Q: The target is a bacterial type II toxin-antitoxin system toxin of the RelE/ParE family.

Target sequence: MSYNVIVSELARLDIEDAIEWYSAKQKGLGQKFLYTVKDCLKLLVINPLAYSKVYKEIRRVLTKKFSYALFYKIDRQEKLVTVYTVLHTSRNPELIGKRYNRFTE

Starting minibinder: SEEEEFLFYKFELEMFLDEANEQTGGDPRVKALIKKLEKVDSIEAIIELAEELLKIAKEKAKEDPKKEYFYTFFIGALEPLINKMKKYLQ

Structure prediction before any mutation:
Amino acid sequence: MSYNVIVSELARLDIEDAIEWYSAKQKGLGQKFLYTVKDCLKLLVINPLAYSKVYKEIRRVLTKKFSYALFYKIDRQEKLVTVYTVLHTSRNPELIGKRYNRFTE
Amino acid sequence: SEEEEFLFYKFELEMFLDEANEQTGGDPRVKALIKKLEKVDSIEAIIELAEELLKIAKEKAKEDPKKEYFYTFFIGALEPLINKMKKYLQ
Repeated sequence: MSYNVIVSELARLDIEDAIEWYSAKQKGLGQKFLYTVKDCLKLLVINPLAYSKVYKEIRRVLTKKFSYALFYKIDRQEKLVTVYTVLHTSRNPELIGKRYNRFTE
Repeated sequence: SEEEEFLFYKFELEMFLDEANEQTGGDPRVKALIKKLEKVDSIEAIIELAEELLKIAKEKAKEDPKKEYFYTFFIGALEPLINKMKKYLQ
């Protein structure tokens, strides 16, 4: 029933960068961001098929409070979700494709 | 708190402005909005700046076919932020 969720090295660095950015702006805000990401990861454990594709087989789930998106792909046979990047929704969408190509290499 | 929400929306708009500044190559109107954001003291003021940015993005989408895809996505991400702020005030 549930999926295993893996966060790629690139996505981990994206999350760390965001945490640093918010922490520099306000005490405790980076931790709130991290909790929001963890909530999204829990949603992907339960039903990663619930969220729309945005580029090829890549799907996107939005954080509730912060304007961030987790970009991921699903291996249904292995019941595996891989989050390959985490980006603020203001970012250039071409970056989604560039990071996907780099991740799949 | 209202102070926490104000700061949160200010920081979110800052990210939109920073990206717009990069993608427009430093458009003077975007740079002016960045400076104005430093001085805001209310969520209403943040909304006004966000709406100005939205107007610029819509103009750029029509003017620059090469970046229309970016501006379309940018507008689609900025509008929900504006609506969330407006809903918070209501």

A: All structures and binding effects discussed here are computed predictions, not measurements.

Q: Weaker or stronger: the binder with F8Y and F74Y?

A: Neither; predicted binding is about the same. Position 8, in the binder's first helix, rests against target K65 and F66 with either ring. Position 74, in the fourth helix, only grazes target S90 either way. The starting design remains the baseline.

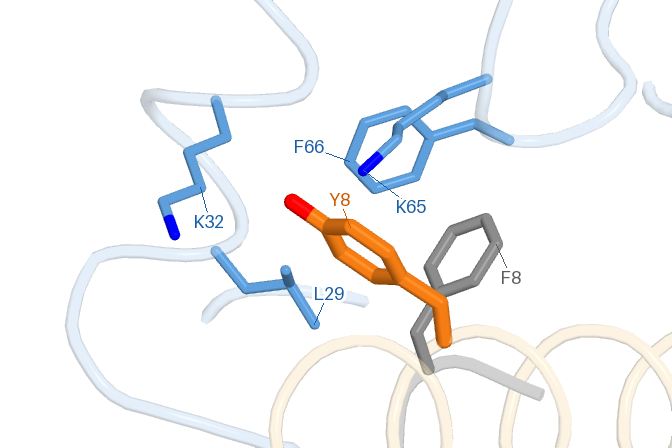
F8Y near target L29, K32, K65 and F66, with the old side chain gray, the new one orange and target residues blue. Each close-up shows one of several predicted models, with close polar atoms joined by dashes; the discussion ignores those that don't recur across predictions.

Q: True or false: E4K, F11L and F16Y together weaken binding.

A: True, predicted binding falls sharply, and the mutant cannot be placed reliably on the target. In the baseline, E4 forms a salt bridge with target K32, F11 lies against target W21, K25 and L29, and F16 against target H88 and S90. Charge reversal or altered packing could be responsible. None is kept.

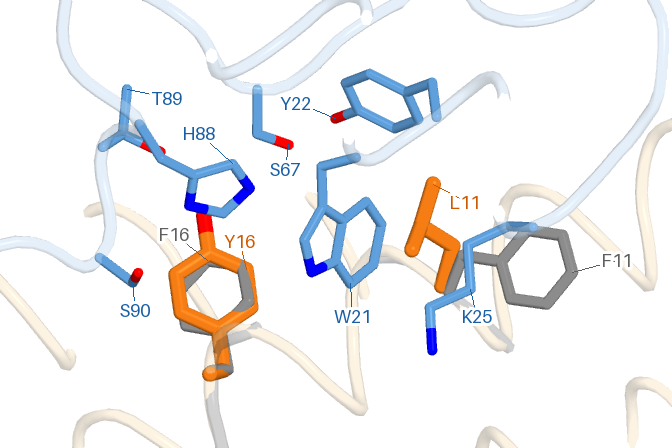
F11L and F16Y, laid onto the earlier pose, near target W21, K25, H88 and S90.

Q: Does the F11G mutant bind more poorly than the baseline?

A: No, it is predicted to bind more strongly. Glycine gives up the ring's packing and only brushes target W21, but binder F8 now reaches target L29, and binder E4 meets target Q26 through packing and a backbone hydrogen bond. Removing bulk may let the first helix settle better. This becomes the baseline.

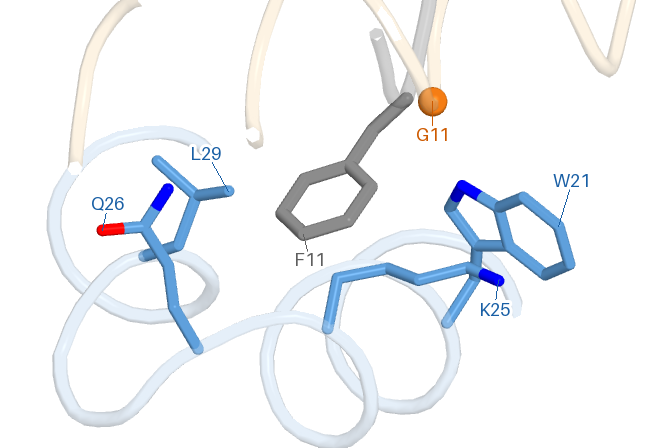
F11G near target W21, K25, Q26 and L29.

Q: F70T would impair recognition of the target. True?

A: True, recognition is predicted to suffer. From the binder's fourth helix, F70 covers target N92 and P93, whereas threonine hardly reaches N92. Aromatic rings pack well against proline, and the short side chain probably leaves that surface exposed. F70 stays.

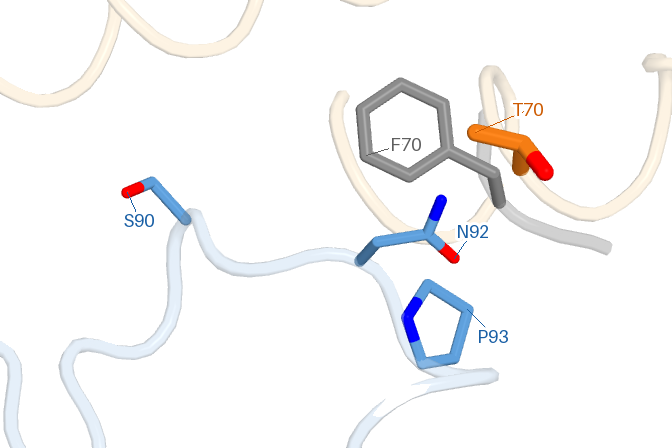
F70T near target S90, N92 and P93.

Q: Would K84Q make the binder better?

A: Probably, yes; predicted binding improves. Both side chains hydrogen-bond to the backbone of target K65, but glutamine also packs against that residue. A neutral amide may sit more comfortably beside a lysine than another positive charge does. K84Q joins the baseline.

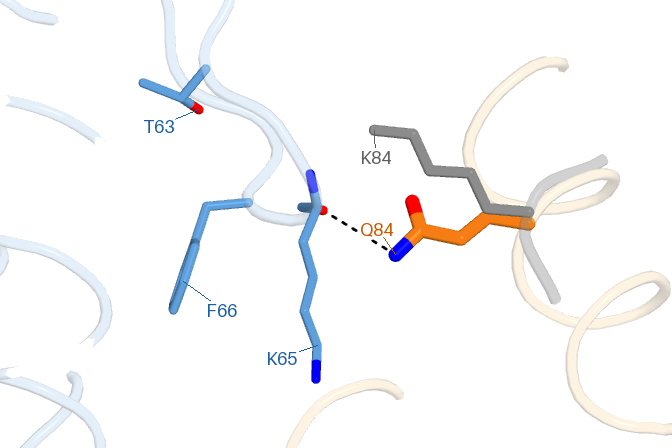
K84Q near target T63, K65 and F66.

Q: Weaker or stronger: the binder with F8Y and M15F?

A: Much weaker, by prediction. Binder F8 now touches target Y22, L29, K65 and F66; tyrosine loses Y22 and L29 while hydrogen-bonding to the K65 backbone. F15 keeps methionine's contacts with target W21 and H88 and adds Y22. Binder E12 loses its bond to the target S67 backbone, and binder Q84 lets go of K65. The larger side chains may disturb the fit, though their shares cannot be separated here. Both are dropped.

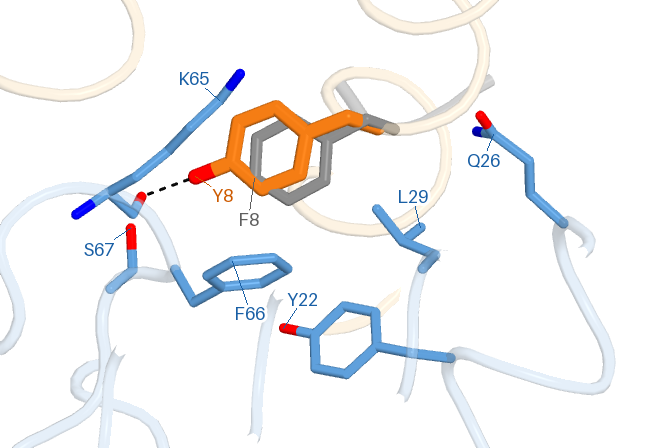
F8Y near target Y22, L29, K65 and F66.

Q: True or false: F73Y weakens binding.

A: False; predicted binding barely shifts. Either ring at this fourth-helix position lies against target P93, and tyrosine adds a hydrogen bond to target R60. That bond may only repay the cost of shedding water. The baseline is unchanged.

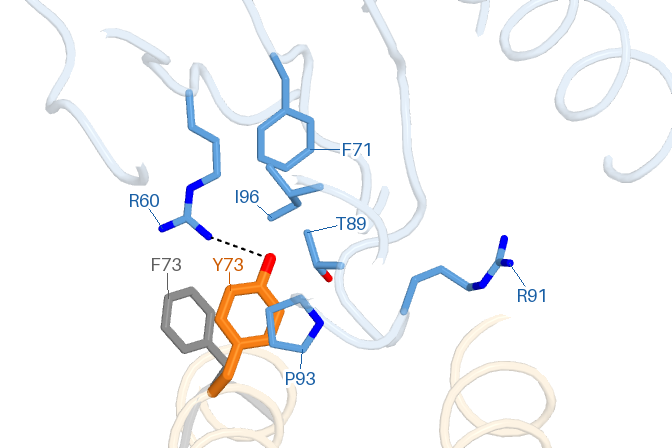
F73Y near target R60, T89, R91 and P93.

Q: Does the F8G mutant bind more poorly than the baseline?

A: Yes, far more poorly in the prediction, with no dependable bound arrangement. Glycine removes the ring that nestles among target Y22, L29, K65 and F66, which suggests that this ring anchors the binder's first helix. F8 stays.

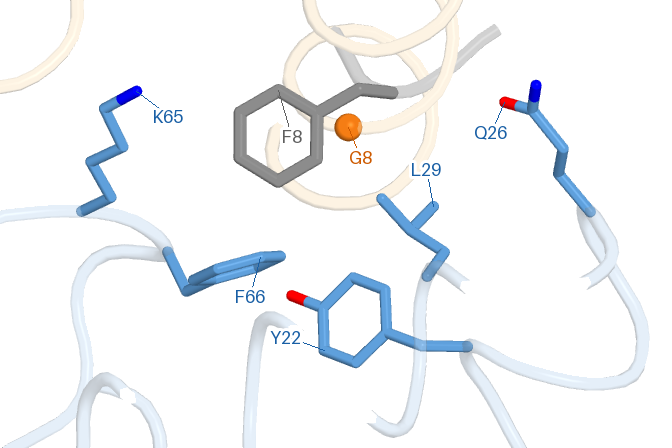
F8G near target Y22, L29, K65 and F66.

Q: E12T with E14Y would impair recognition. True?

A: True, predicted recognition is severely impaired, and the binding position becomes uncertain. Binder E12 hydrogen-bonds to target Y22, H88 and S67, including the S67 backbone, while binder E14 pairs with target K25. Threonine is probably too short for that network, and tyrosine cannot form a salt bridge. Either loss could matter, and both glutamates stay.

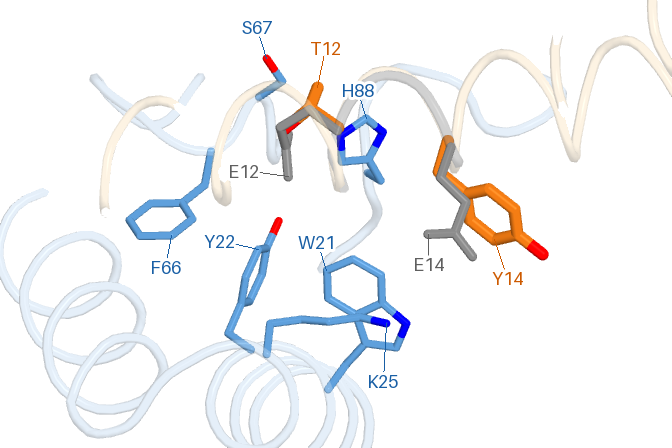
E12T and E14Y near target Y22, K25, S67 and H88.

Q: Would F16R make the binder better?

A: Probably not; it is predicted to be far worse, with no convincing placement on the target. Binder F16 lies against target H88 and S90. A flexible, charged arginine is presumably a poor replacement for that flat, nonpolar face. F16 is retained.

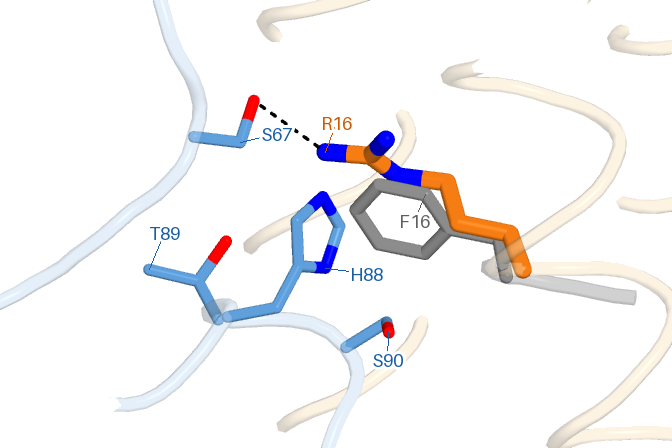
F16R near target S67, H88, T89 and S90.

Q: Weaker or stronger: the binder with E4D and E5D?

A: Weaker, according to the prediction. Binder D4 preserves the packing and backbone hydrogen bond with target Q26, but D5 scarcely reaches target K65, E5's salt-bridge partner. Aspartate's shorter reach is a plausible cause, although it also favors helices less than glutamate at either position. Neither is kept.

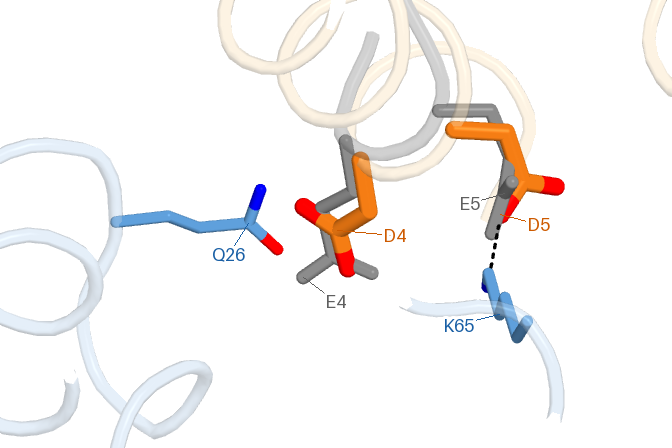
E4D and E5D near target Q26 and K65.

Q: True or false: E5K weakens binding.

A: True, the predicted loss is large. The salt bridge to target K65 disappears, and binder K5 finds no lasting partner. A new bridge from binder E4 to target K32 does not compensate. Position 5 seems to need a negative charge that reaches K65, so E5 stays.

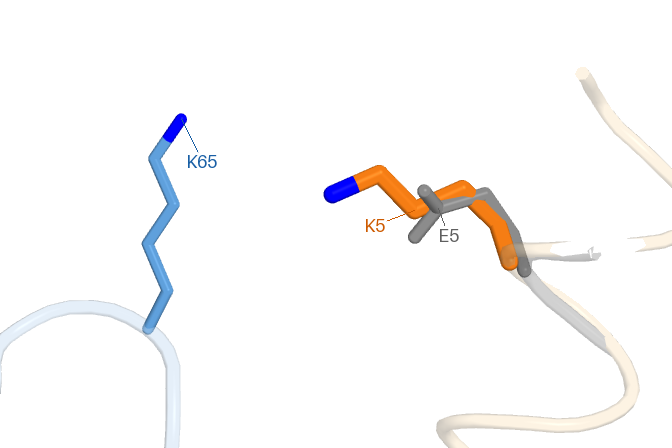
E5K near target K65.

Q: Does the mutant with Y69R and P80L bind more poorly than the baseline?

A: No, it is expected to bind more strongly. Binder R69 keeps tyrosine's packing on target P93 and adds a hydrogen bond to the target V54 backbone. L80 just brushes target L62, where proline had no consistent contact, and binder F74 settles against target S90. Removing a proline may also steady the fourth helix. Neither substitution can be credited alone, and both enter the baseline.

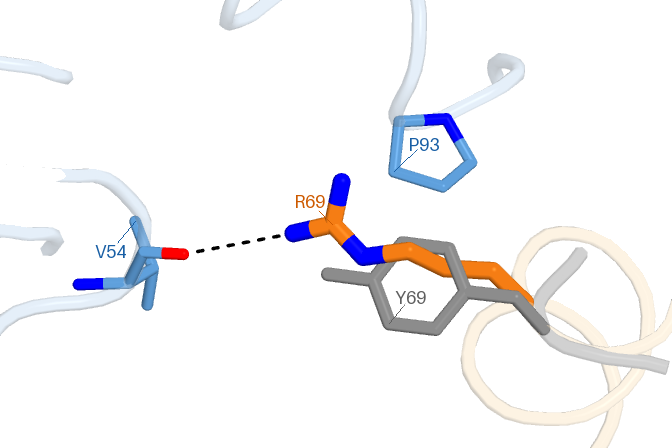
Y69R near target V54 and P93.

Q: E59D, F73Y and A77N together would impair recognition. True?

A: Not true; predicted recognition improves. Binder N77 keeps alanine's packing on target T89 and adds hydrogen bonds to its backbone and to target R60. Binder Y73 also bonds to R60 while staying against target P93. Position 59, in the third helix, has no stable target contact either way. Binder F16 gains target T89, though the R69 bond to target V54 and F74's packing on target S90 are lost. Since F73Y alone was neutral earlier, N77 or its pairing with Y73 may explain the gain. All three are carried forward.

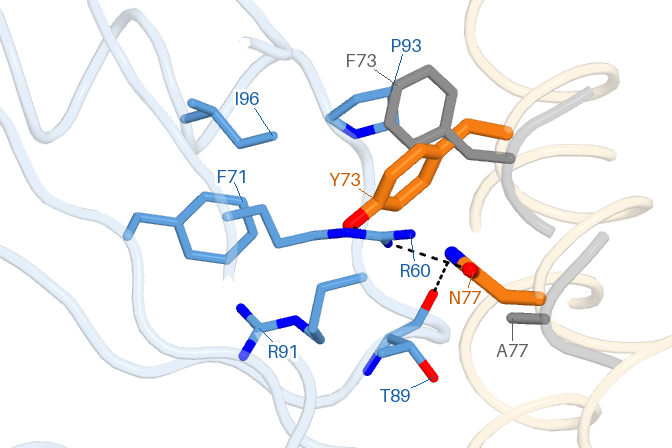
F73Y and A77N near target R60, T89 and P93.

Q: Would F8Y alone make this binder better?

A: Probably not; predicted binding is far worse. Binder Y8 keeps target K65 and F66 and bonds to the F66 backbone, but loses target Y22. Hydrogen bonds from binder M15, N77 and Q84 to target S90, R60 and K65, respectively, vanish, despite new contacts from binder E4 and M15. The hydroxyl may shift the whole binder. It was tolerated alongside F74Y in the starting design, perhaps because F8 sat differently while F11 was present. F8 stays.

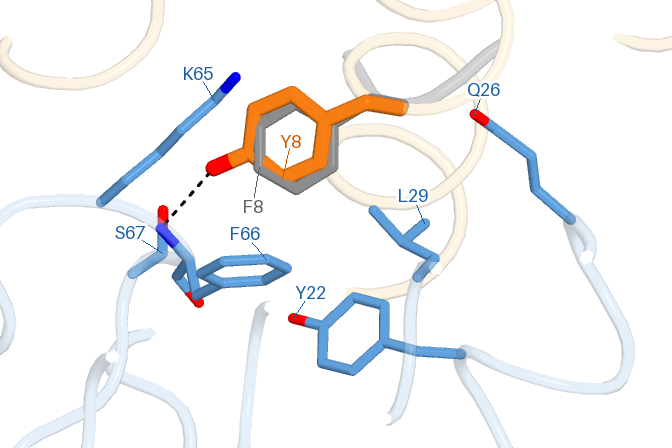
F8Y near target Y22, K65, F66 and S67.

Q: Weaker or stronger: the binder with R69M, Y73F and L81F?

A: Weaker, as modelled. Binder positions 69 and 73 still lie against target P93, and position 81 only skims target S67 either way. However, neither F73 nor binder N77 bonds to target R60, and binder F16 loses target T89, while binder M15 and F74 gain some packing. Losing the R60 network is a plausible cause, though no substitution is isolated. The baseline stands.

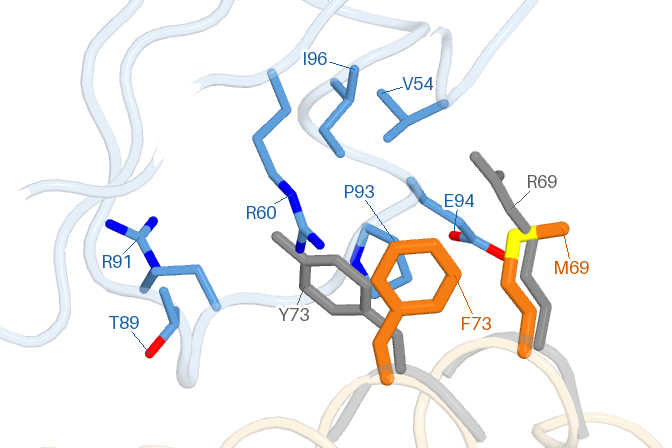
Y73F and R69M near target V54, R60, T89 and P93.

Q: Which design is best overall?

A: The one carrying F11G, E59D, Y69R, F73Y, A77N, P80L and K84Q. It is predicted to bind far better than the starting design, with a confidently modelled interface.

Final sequence: SEEEEFLFYKGELEMFLDEANEQTGGDPRVKALIKKLEKVDSIEAIIELAEELLKIAKDKAKEDPKKERFYTYFIGNLELLINQMKKYLQ

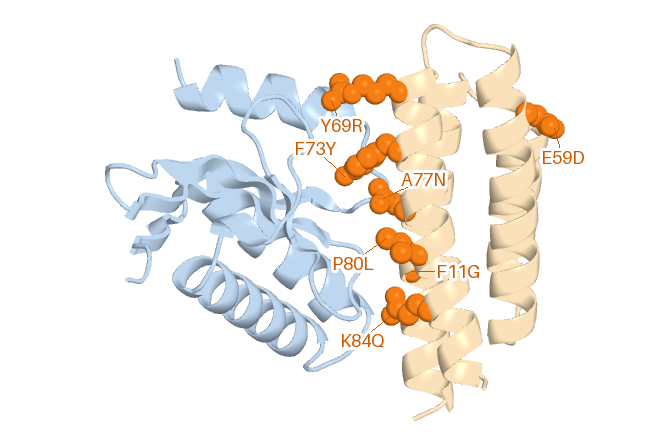
The final complex, with the target pale blue, the binder pale orange and side chains that differ from the start as orange spheres.

Q: What does this target want from a binder?

A: On the binder's first helix, the predictions favor phenylalanine at 8 against target Y22, K65 and F66, phenylalanine at 16 against target H88 to S90, and glutamate at 5 to reach target K65. Glycine beats phenylalanine at 11. The best design also keeps E12 bonded to target Y22, S67 and H88, E14 and E19 paired with target K25 and R91, M15 against target W21, and Q23 at target N92, though none of these is tested alone.

On the fourth helix, they favor a ring at 70 over target N92 and P93, and neutral glutamine at 84 beside target K65. As parts of combined changes, they also favor tyrosine at 73 and asparagine at 77 around target R60, and arginine at 69 with leucine at 80.

They argue against glycine at 8, tyrosine there once 11 is glycine, positive charge at 5 or 16, shortening the acids at 4 and 5 together, and threonine at 70. An added hydrogen bond does not guarantee a predicted gain, especially when existing packing is lost.